Interviewer: The target is the MIP18 family-like domain-containing protein from Acidimicrobiales, with this sequence: MSAPITGGETFSLASESAVVNATWSALSTVYDPELCLDVVSLGLVYDVRGNDTEVHVELTLTTPGCPASESLPAMARAAISEALGNKVAVDVRVVWDPPWSPAMMTETAARSLGFRGR

The starting minibinder has this sequence: SLRDMIEYVFRKLRKQIARLPDEDEGENKAEIMRRIDRIEKALEDAIDSGNLDEARRILREAIEKAASSGRFSRVLRVFLMFILEQVEAQ

Here is the predicted structure of the unmutated complex.
Amino acid sequence: MSAPITGGETFSLASESAVVNATWSALSTVYDPELCLDVVSLGLVYDVRGNDTEVHVELTLTTPGCPASESLPAMARAAISEALGNKVAVDVRVVWDPPWSPAMMTETAARSLGFRGR
Amino acid sequence: SLRDMIEYVFRKLRKQIARLPDEDEGENKAEIMRRIDRIEKALEDAIDSGNLDEARRILREAIEKAASSGRFSRVLRVFLMFILEQVEAQ
């Protein structure tokens, strides 16, 4: 049993965590078509914030100026909207700082590409 | 060894490219494979001669040339970025 100081604030925080967790899960279904790995495993998702009414995502790309800069944010937005429903406003922004590097991939993703051969 | 790592990563790169169509975004798969062969040979020659500065130069140039090209070049760029990180750690 959780022991919150205030029920309203604890309920609100738990609800926000659920929205953020669902957003991360939805983003795990969004694939970079060039490397055939999801944007979460590639380390392309820099930030997820939100509550019951809105979600904000900062997303980057492996290469500046590539065609995926137009489609990947739209795919992410669609996946999140499907997961959260129409009541949550979804904003996905492409950011370039810090520049992405292979070091940002999860260990499993790096191994699948052969970067951490052992 | 660094040489073994380079050979392994280039083998994986070739497998990744092979999964893609023969032509994409104005790039030809056969042409990109020849570019990969030239880069790997130049890099291995530099490593074999102990010239790590030359190896870094080869990698940085190849990465820059790949930055505004098609899908094959973008995939190549990612793999070269990884190799450069390993060479710079030397």

Designer: All structures and outcomes here are computed predictions, with no experimental check behind them.

Interviewer: Predict the consequence of Phe82Tyr, in the binder's fourth helix, for target engagement.

Designer: Probably stronger engagement, according to the prediction. Phenylalanine rests against the target's Pro102 and Phe115. Tyrosine keeps both contacts and also reaches target Arg116, hydrogen bonding to its backbone. The hydroxyl seems to add a polar attachment without sacrificing the ring's fit. This design becomes the template, the basis for further substitutions.

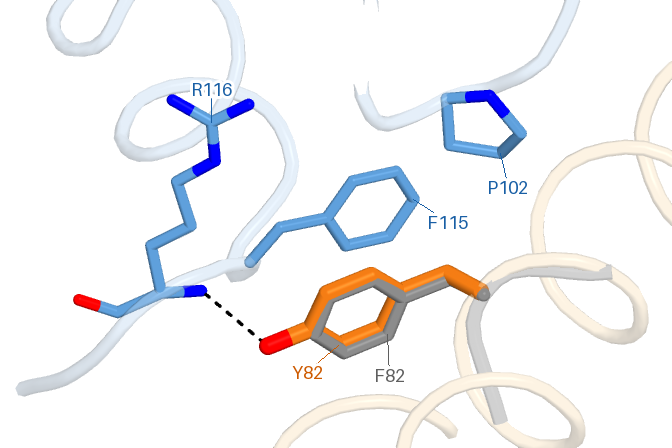
Phe82Tyr is shown with the old side chain in gray, the new one in orange, and target Pro102, Phe115 and Arg116 in blue. Here and below, any dashes link polar atoms that lie close in one sampled model; the description keeps to bonds found in a majority of the models.

Interviewer: I'd welcome your opinion on whether Tyr82Leu pushes affinity up or down.

Designer: Down, and far down, in the prediction. Tyrosine offers a flat ring to target Pro102 and Phe115 and a hydroxyl to the Arg116 backbone. Leucine has neither feature, and the binder can no longer be placed reliably. Hydrophobicity alone appears insufficient here, so the template keeps Tyr82.

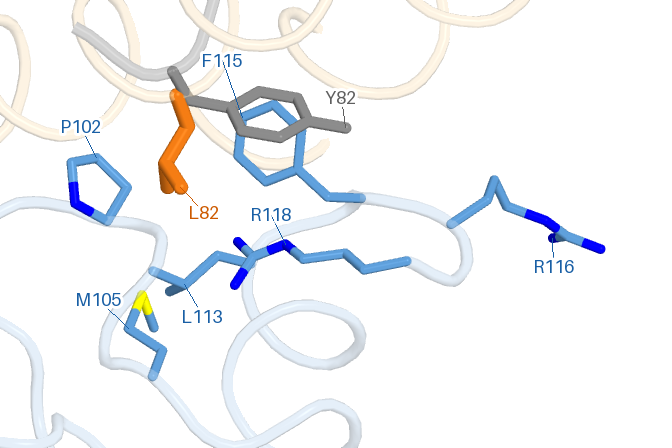
Tyr82Leu is shown among target Pro102, Met105, Leu113, Phe115 and Arg116.

Interviewer: Does combining Asp4Gly with Val75Asp improve binding, or is it a liability?

Designer: It's predicted to be a severe liability, with no dependable bound arrangement. Binder Asp4, in the first helix, has no lasting target contact, while Val75, in the fourth, lies against target Glu34 and Leu35. An aspartate there would put negative charge beside an acid and a hydrophobic side chain. That is my main suspect, although glycine could also loosen the first helix. Neither substitution stays.

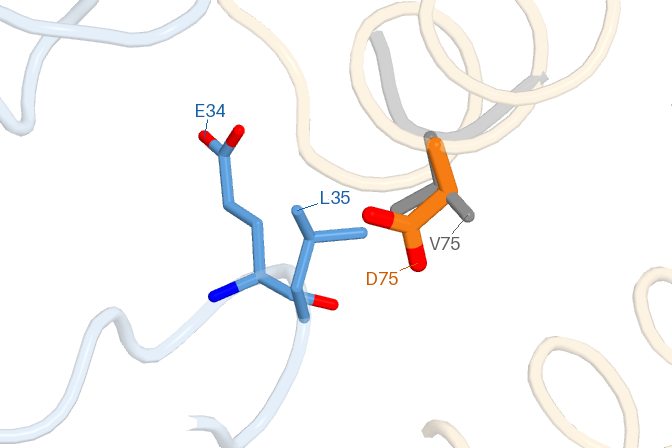
Val75Asp is laid onto the template's pose beside target Glu34 and Leu35.

Interviewer: What do you predict for engagement with Lys12Asn and Gln16His, both in the first helix?

Designer: Much stronger engagement is expected. Binder Lys12 touches target Leu113 and Gly114, whereas the shorter asparagine touches only Gly114. Binder Gln16 hydrogen bonds to the backbone of target Leu35; histidine bonds to the Glu34 backbone instead and leans against Leu35. Its ring may suit this loop by combining polar and packing contacts, but I can't divide the credit between the substitutions. Both enter the template.

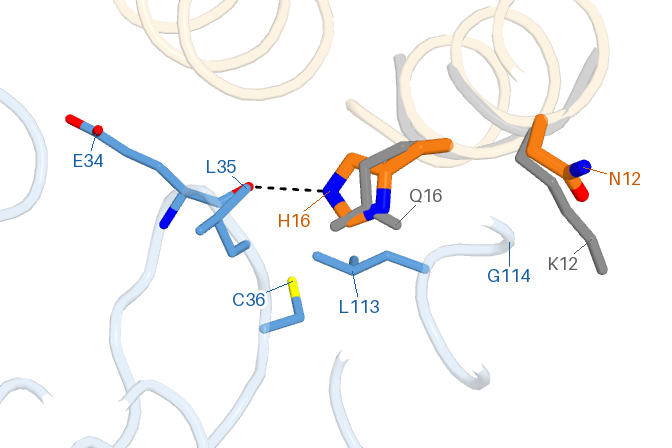
Gln16His and Lys12Asn appear with target Glu34, Leu35, Cys36, Leu113 and Gly114.

Interviewer: Do Arg77Met and Glu85Arg together move affinity up or down?

Designer: Sharply down, as modelled. Both sit in the binder's fourth helix. Arg77 hydrogen bonds to target Thr63 and the backbone of Thr62, while methionine merely rests against Thr63. At binder position 85, contact shifts from target Pro102 to Ala103, and elsewhere binder Val9 picks up target Phe115. The lost hydrogen bonds are a plausible cause, though Arg85 may contribute. The template is unchanged.

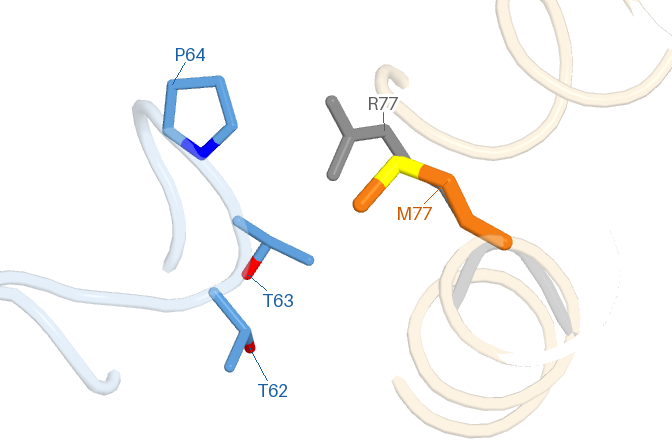
Arg77Met is shown beside target Thr62, Thr63 and Pro64.

Interviewer: Is Arg74Trp with Phe79Ile an improvement or a liability?

Designer: A major liability for predicted binding. In the template's fourth helix, Arg74 forms a salt bridge with target Glu34 and lies along Thr63 and Cys66, while binder Phe79 meets target Phe115. Tryptophan removes the positive charge and isoleucine removes an aromatic ring. Either could matter, but the complex is too uncertain to describe new contacts. Both are set aside.

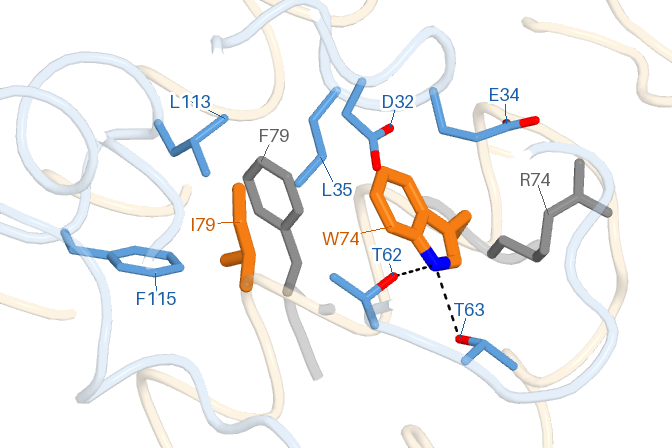
Arg74Trp and Phe79Ile appear with target residues including Glu34, Thr63 and Phe115.

Interviewer: Predict what Arg74Tyr with Phe79Ile does to engagement.

Designer: The prediction is much weaker engagement. Binder Tyr74 hydrogen bonds to target Asp32 and Thr62 and touches Glu34, Leu35 and Cys66, but cannot supply arginine's salt bridge. Binder Arg71 pairs with Glu34 instead, and binder Arg77 loses its bond to the Thr62 backbone. The isoleucine still meets target Phe115. The new contacts apparently fail to replace the old ones, though neither substitution can be blamed alone. The template keeps Arg74 and Phe79.

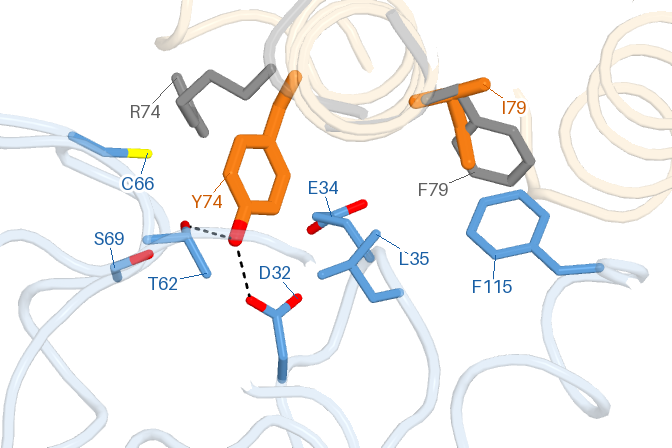
Arg74Tyr and Phe79Ile are shown with target Asp32, Glu34, Leu35, Thr62, Cys66 and Phe115.

Interviewer: Which way does Tyr82Met push affinity?

Designer: Predicted affinity falls a long way. Like tyrosine, methionine touches target Pro102 and Phe115, and it adds Met105 and Leu113, while neighboring binder Met81 loses target Trp100. Reaching more residues need not mean fitting better. I infer that a rigid ring seats this patch better than a flexible chain. Tyr82 stays.

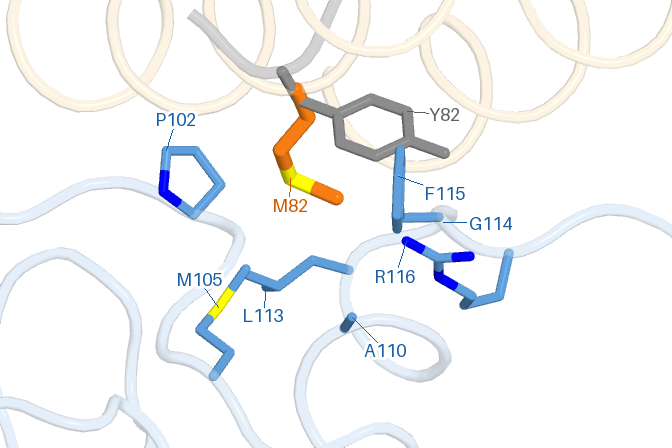
Tyr82Met is shown among target residues including Pro102, Met105, Leu113 and Phe115.

Interviewer: Does Arg77Ser with Tyr82Leu help binding or hinder it?

Designer: It's expected to hinder it. Serine only grazes target Thr63, giving up arginine's hydrogen bonds, while leucine contacts target Pro102, Met105, Leu113 and Phe115. Binder Phe79 loses Phe115. Meanwhile, binder Arg71 gains a salt bridge to target Glu34, and binder Arg74 gains one to target Asp32, plus a hydrogen bond to Thr62. Those may cushion the loss, but Tyr82Leu alone belongs to a different template, so I can't say serine helps. Neither is kept.

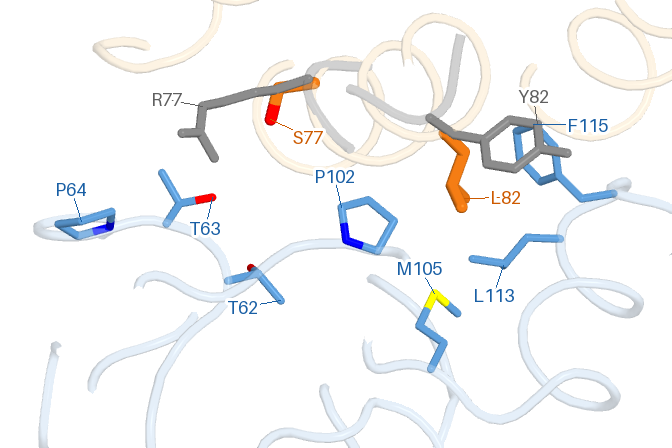
Tyr82Leu and Arg77Ser appear with target Thr62, Thr63, Pro102, Met105, Leu113 and Phe115.

Interviewer: What consequence do you expect from Glu25Asp with Glu85Leu?

Designer: I expect stronger engagement. Binder Glu25, in a loop, sits near the similarly charged target Glu34; the shorter aspartate makes no persistent contact. Leucine at binder position 85 keeps target Pro102 and adds Ala103, a nonpolar pair in a helix. Binder Val9 also gains target Phe115. Reduced repulsion and better hydrophobic matching could each contribute, and both substitutions join the template.

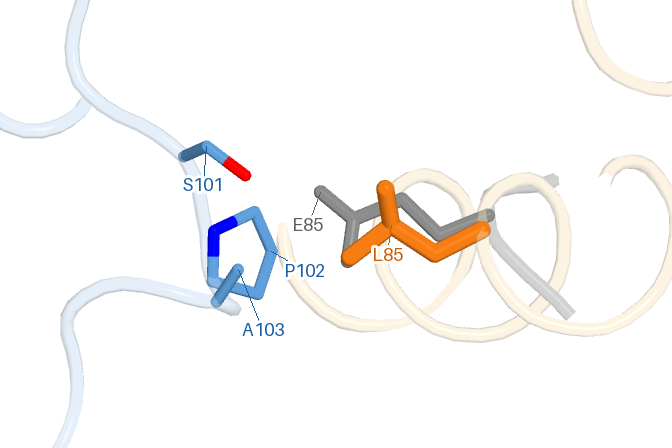
Glu85Leu is shown beside target Ser101, Pro102 and Ala103.

Interviewer: In your opinion, does Tyr8Gly send affinity up or down?

Designer: Neither direction, it seems from the prediction. Tyr8, in the binder's first helix, lies over target Gly114 and Gly117. Glycine gives up those contacts, and binder Val75 loses target Leu35. The contacts don't explain why this costs so little, but the ring appears dispensable. With no gain, the template keeps Tyr8.

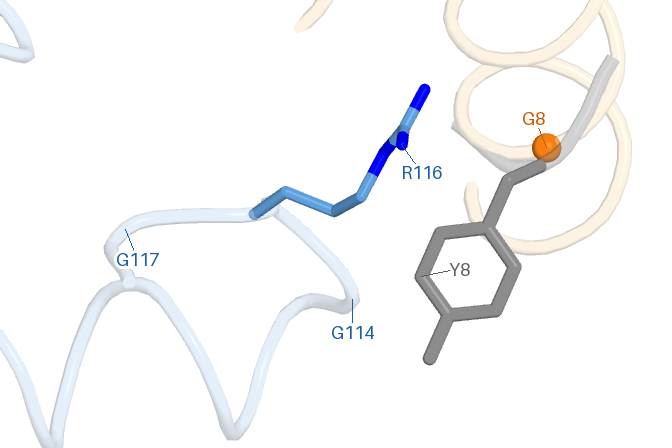
Tyr8Gly is shown near target Gly114, Arg116 and Gly117.

Interviewer: Does Tyr8Gly together with Arg35Thr improve binding, or is it a liability?

Designer: Neither; it's predicted to be about neutral. The tyrosine's contacts with the target glycines disappear again. Binder position 35, in the second helix, has no consistent target contact as either arginine or threonine, which fits its apparent indifference. The template stays as it is.

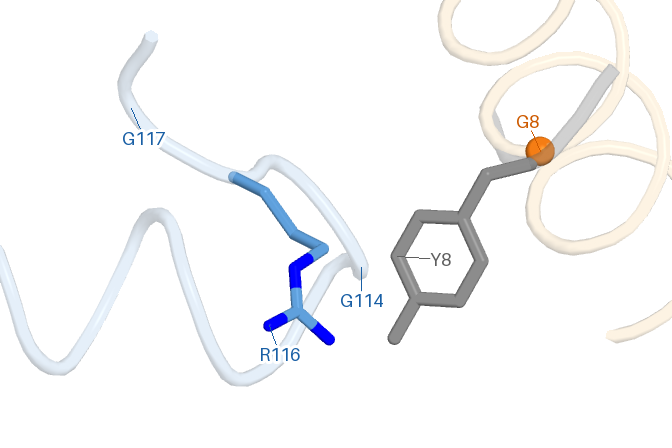
Tyr8Gly, from the paired design, appears with target Gly114, Arg116 and Gly117.

Interviewer: Predict the consequence of Tyr82Asn for engagement.

Designer: Probably far weaker engagement, with no convincing placement in the prediction. In this template, Tyr82 sits against target Pro102 and Phe115 and hydrogen bonds to the Phe115 backbone. Asparagine can form hydrogen bonds too, but presumably lacks the reach and broad packing surface needed here. Tyrosine remains.

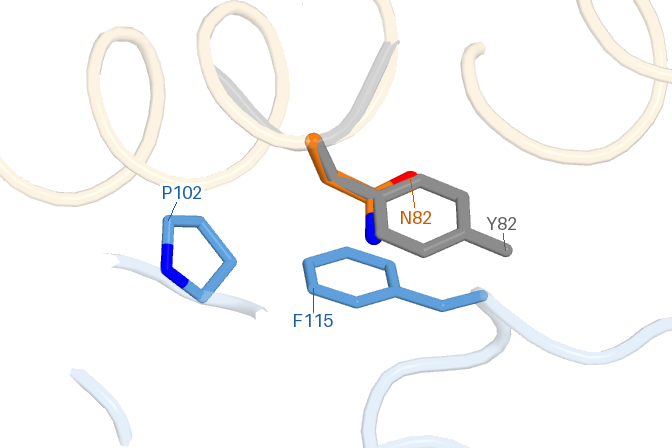
Tyr82Asn is laid onto the template's pose beside target Pro102 and Phe115.

Interviewer: Would Arg71Tyr take affinity up or down?

Designer: Down, by the computation. Either side chain at this fourth-helix position touches target Glu34, but tyrosine removes a positive charge near that acid, which may explain the decline. Binder Val75 also loses target Leu35, although the same loss accompanies Tyr8Gly without evident harm. The template retains Arg71.

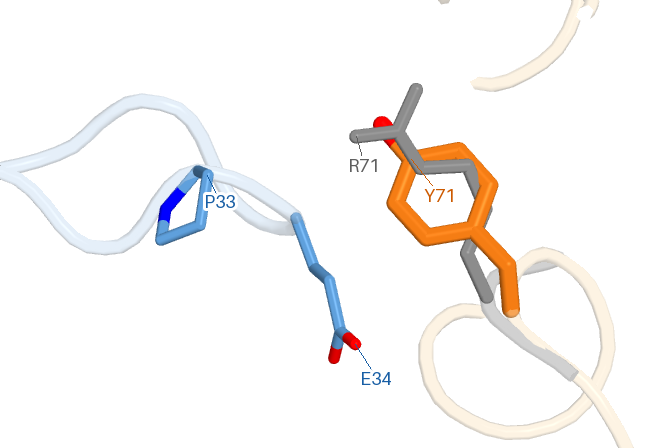
Arg71Tyr is shown next to target Pro33 and Glu34.

Interviewer: Are Val75Ser and Met81Ser together a benefit or a liability?

Designer: A large predicted liability. Binder Val75 sits against target Glu34 and Leu35, which serine scarcely reaches. Further along the fourth helix, Met81 covers target Trp100 and Pro102, whereas serine retains only Pro102. Small polar side chains probably leave these surfaces poorly covered, though the cost of each is unresolved. Neither goes forward.

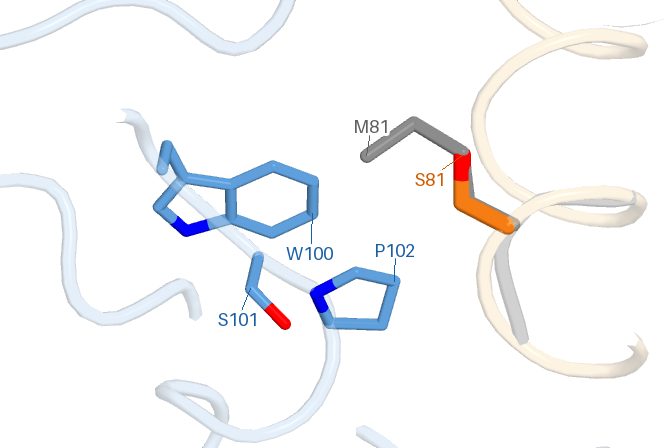
Met81Ser is shown with target Trp100, Ser101 and Pro102.

Interviewer: How should Asn12Tyr with Phe79Val affect engagement?

Designer: It is predicted to weaken greatly, leaving no trustworthy bound structure. Binder Asn12 touches target Gly114, and binder Phe79 touches the flanking Leu113 and Phe115. Tyrosine might crowd that loop while valine leaves a gap against it, but both ideas are inferences from the template, which stays unchanged.

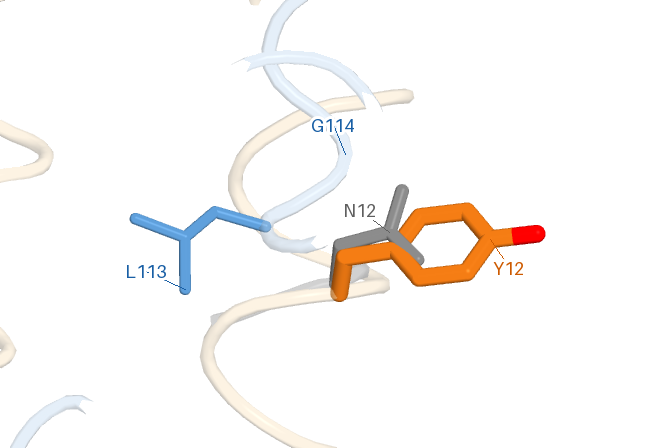
Asn12Tyr is laid onto the template's pose near target Leu113 and Gly114.

Interviewer: And does Asn12Ala with Phe79Tyr push affinity up or down?

Designer: Steeply down in the prediction, and the binder's placement is again uncertain. Alanine trims the side chain facing target Gly114, and tyrosine brings a hydroxyl toward the target's nonpolar Leu113 and Phe115. Burying that group without a partner could be costly, though alanine may share responsibility. Neither is adopted.

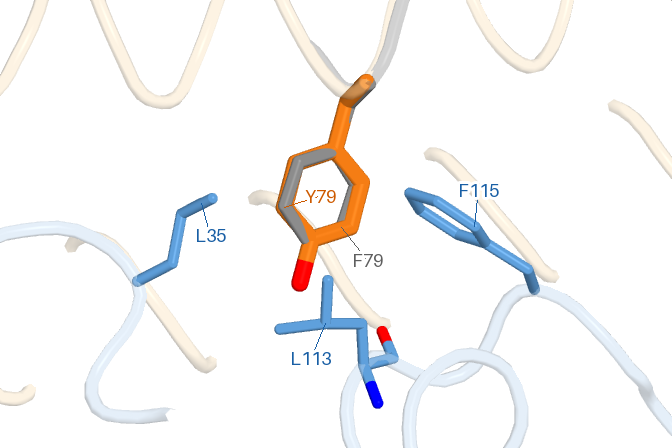
Phe79Tyr is laid onto the template's pose among target Leu35, Leu113 and Phe115.

Interviewer: Which design ranks best overall?

Designer: The template carrying Lys12Asn, Gln16His, Glu25Asp, Phe82Tyr and Glu85Leu. It is predicted to bind far better than the start, with a confidently modelled interface. Its sequence is: SLRDMIEYVFRNLRKHIARLPDEDDGENKAEIMRRIDRIEKALEDAIDSGNLDEARRILREAIEKAASSGRFSRVLRVFLMYILLQVEAQ

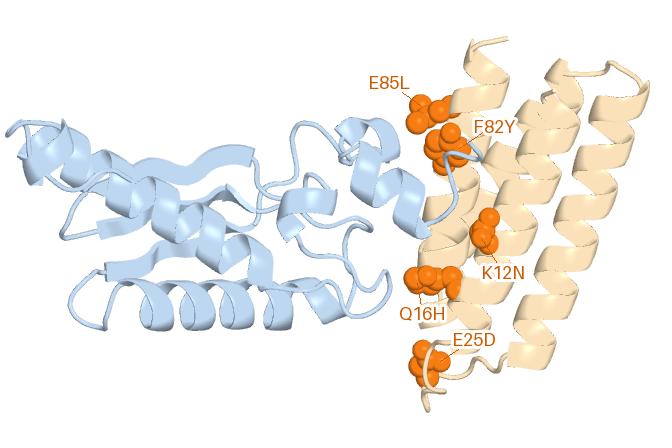
The final complex shows the target in pale blue and the binder in pale orange, with side chains that differ from the start as orange spheres.

Interviewer: What does this target want from a binder?

Designer: The predictions favor a fourth helix with a positively charged beginning and a hydrophobic face. Binder Arg71 and Arg74 meet target Glu34, and binder Arg77 hydrogen bonds to the target's Thr62 backbone. Binder Val75, Phe79, Met81 and Leu85 provide nonpolar packing across target Leu35, Trp100, Pro102, Ala103, Leu113 and Phe115. Binder Val78 joins them, though no design varies it. The clearest preference is tyrosine at position 82, which outranks phenylalanine, while leucine, methionine and asparagine each do far worse as single substitutions.

On the binder's first helix, the predictions favor Asn12 and His16 as a pair, facing target Gly114 and the Glu34 loop. Binder Tyr8 and Arg35 appear tolerant of change.

Much of the remaining evidence comes from paired substitutions, but it argues against placing acids close to target Glu34, replacing the interface arginines, or making the hydrophobic face smaller or more polar at binder positions 75, 79 and 81.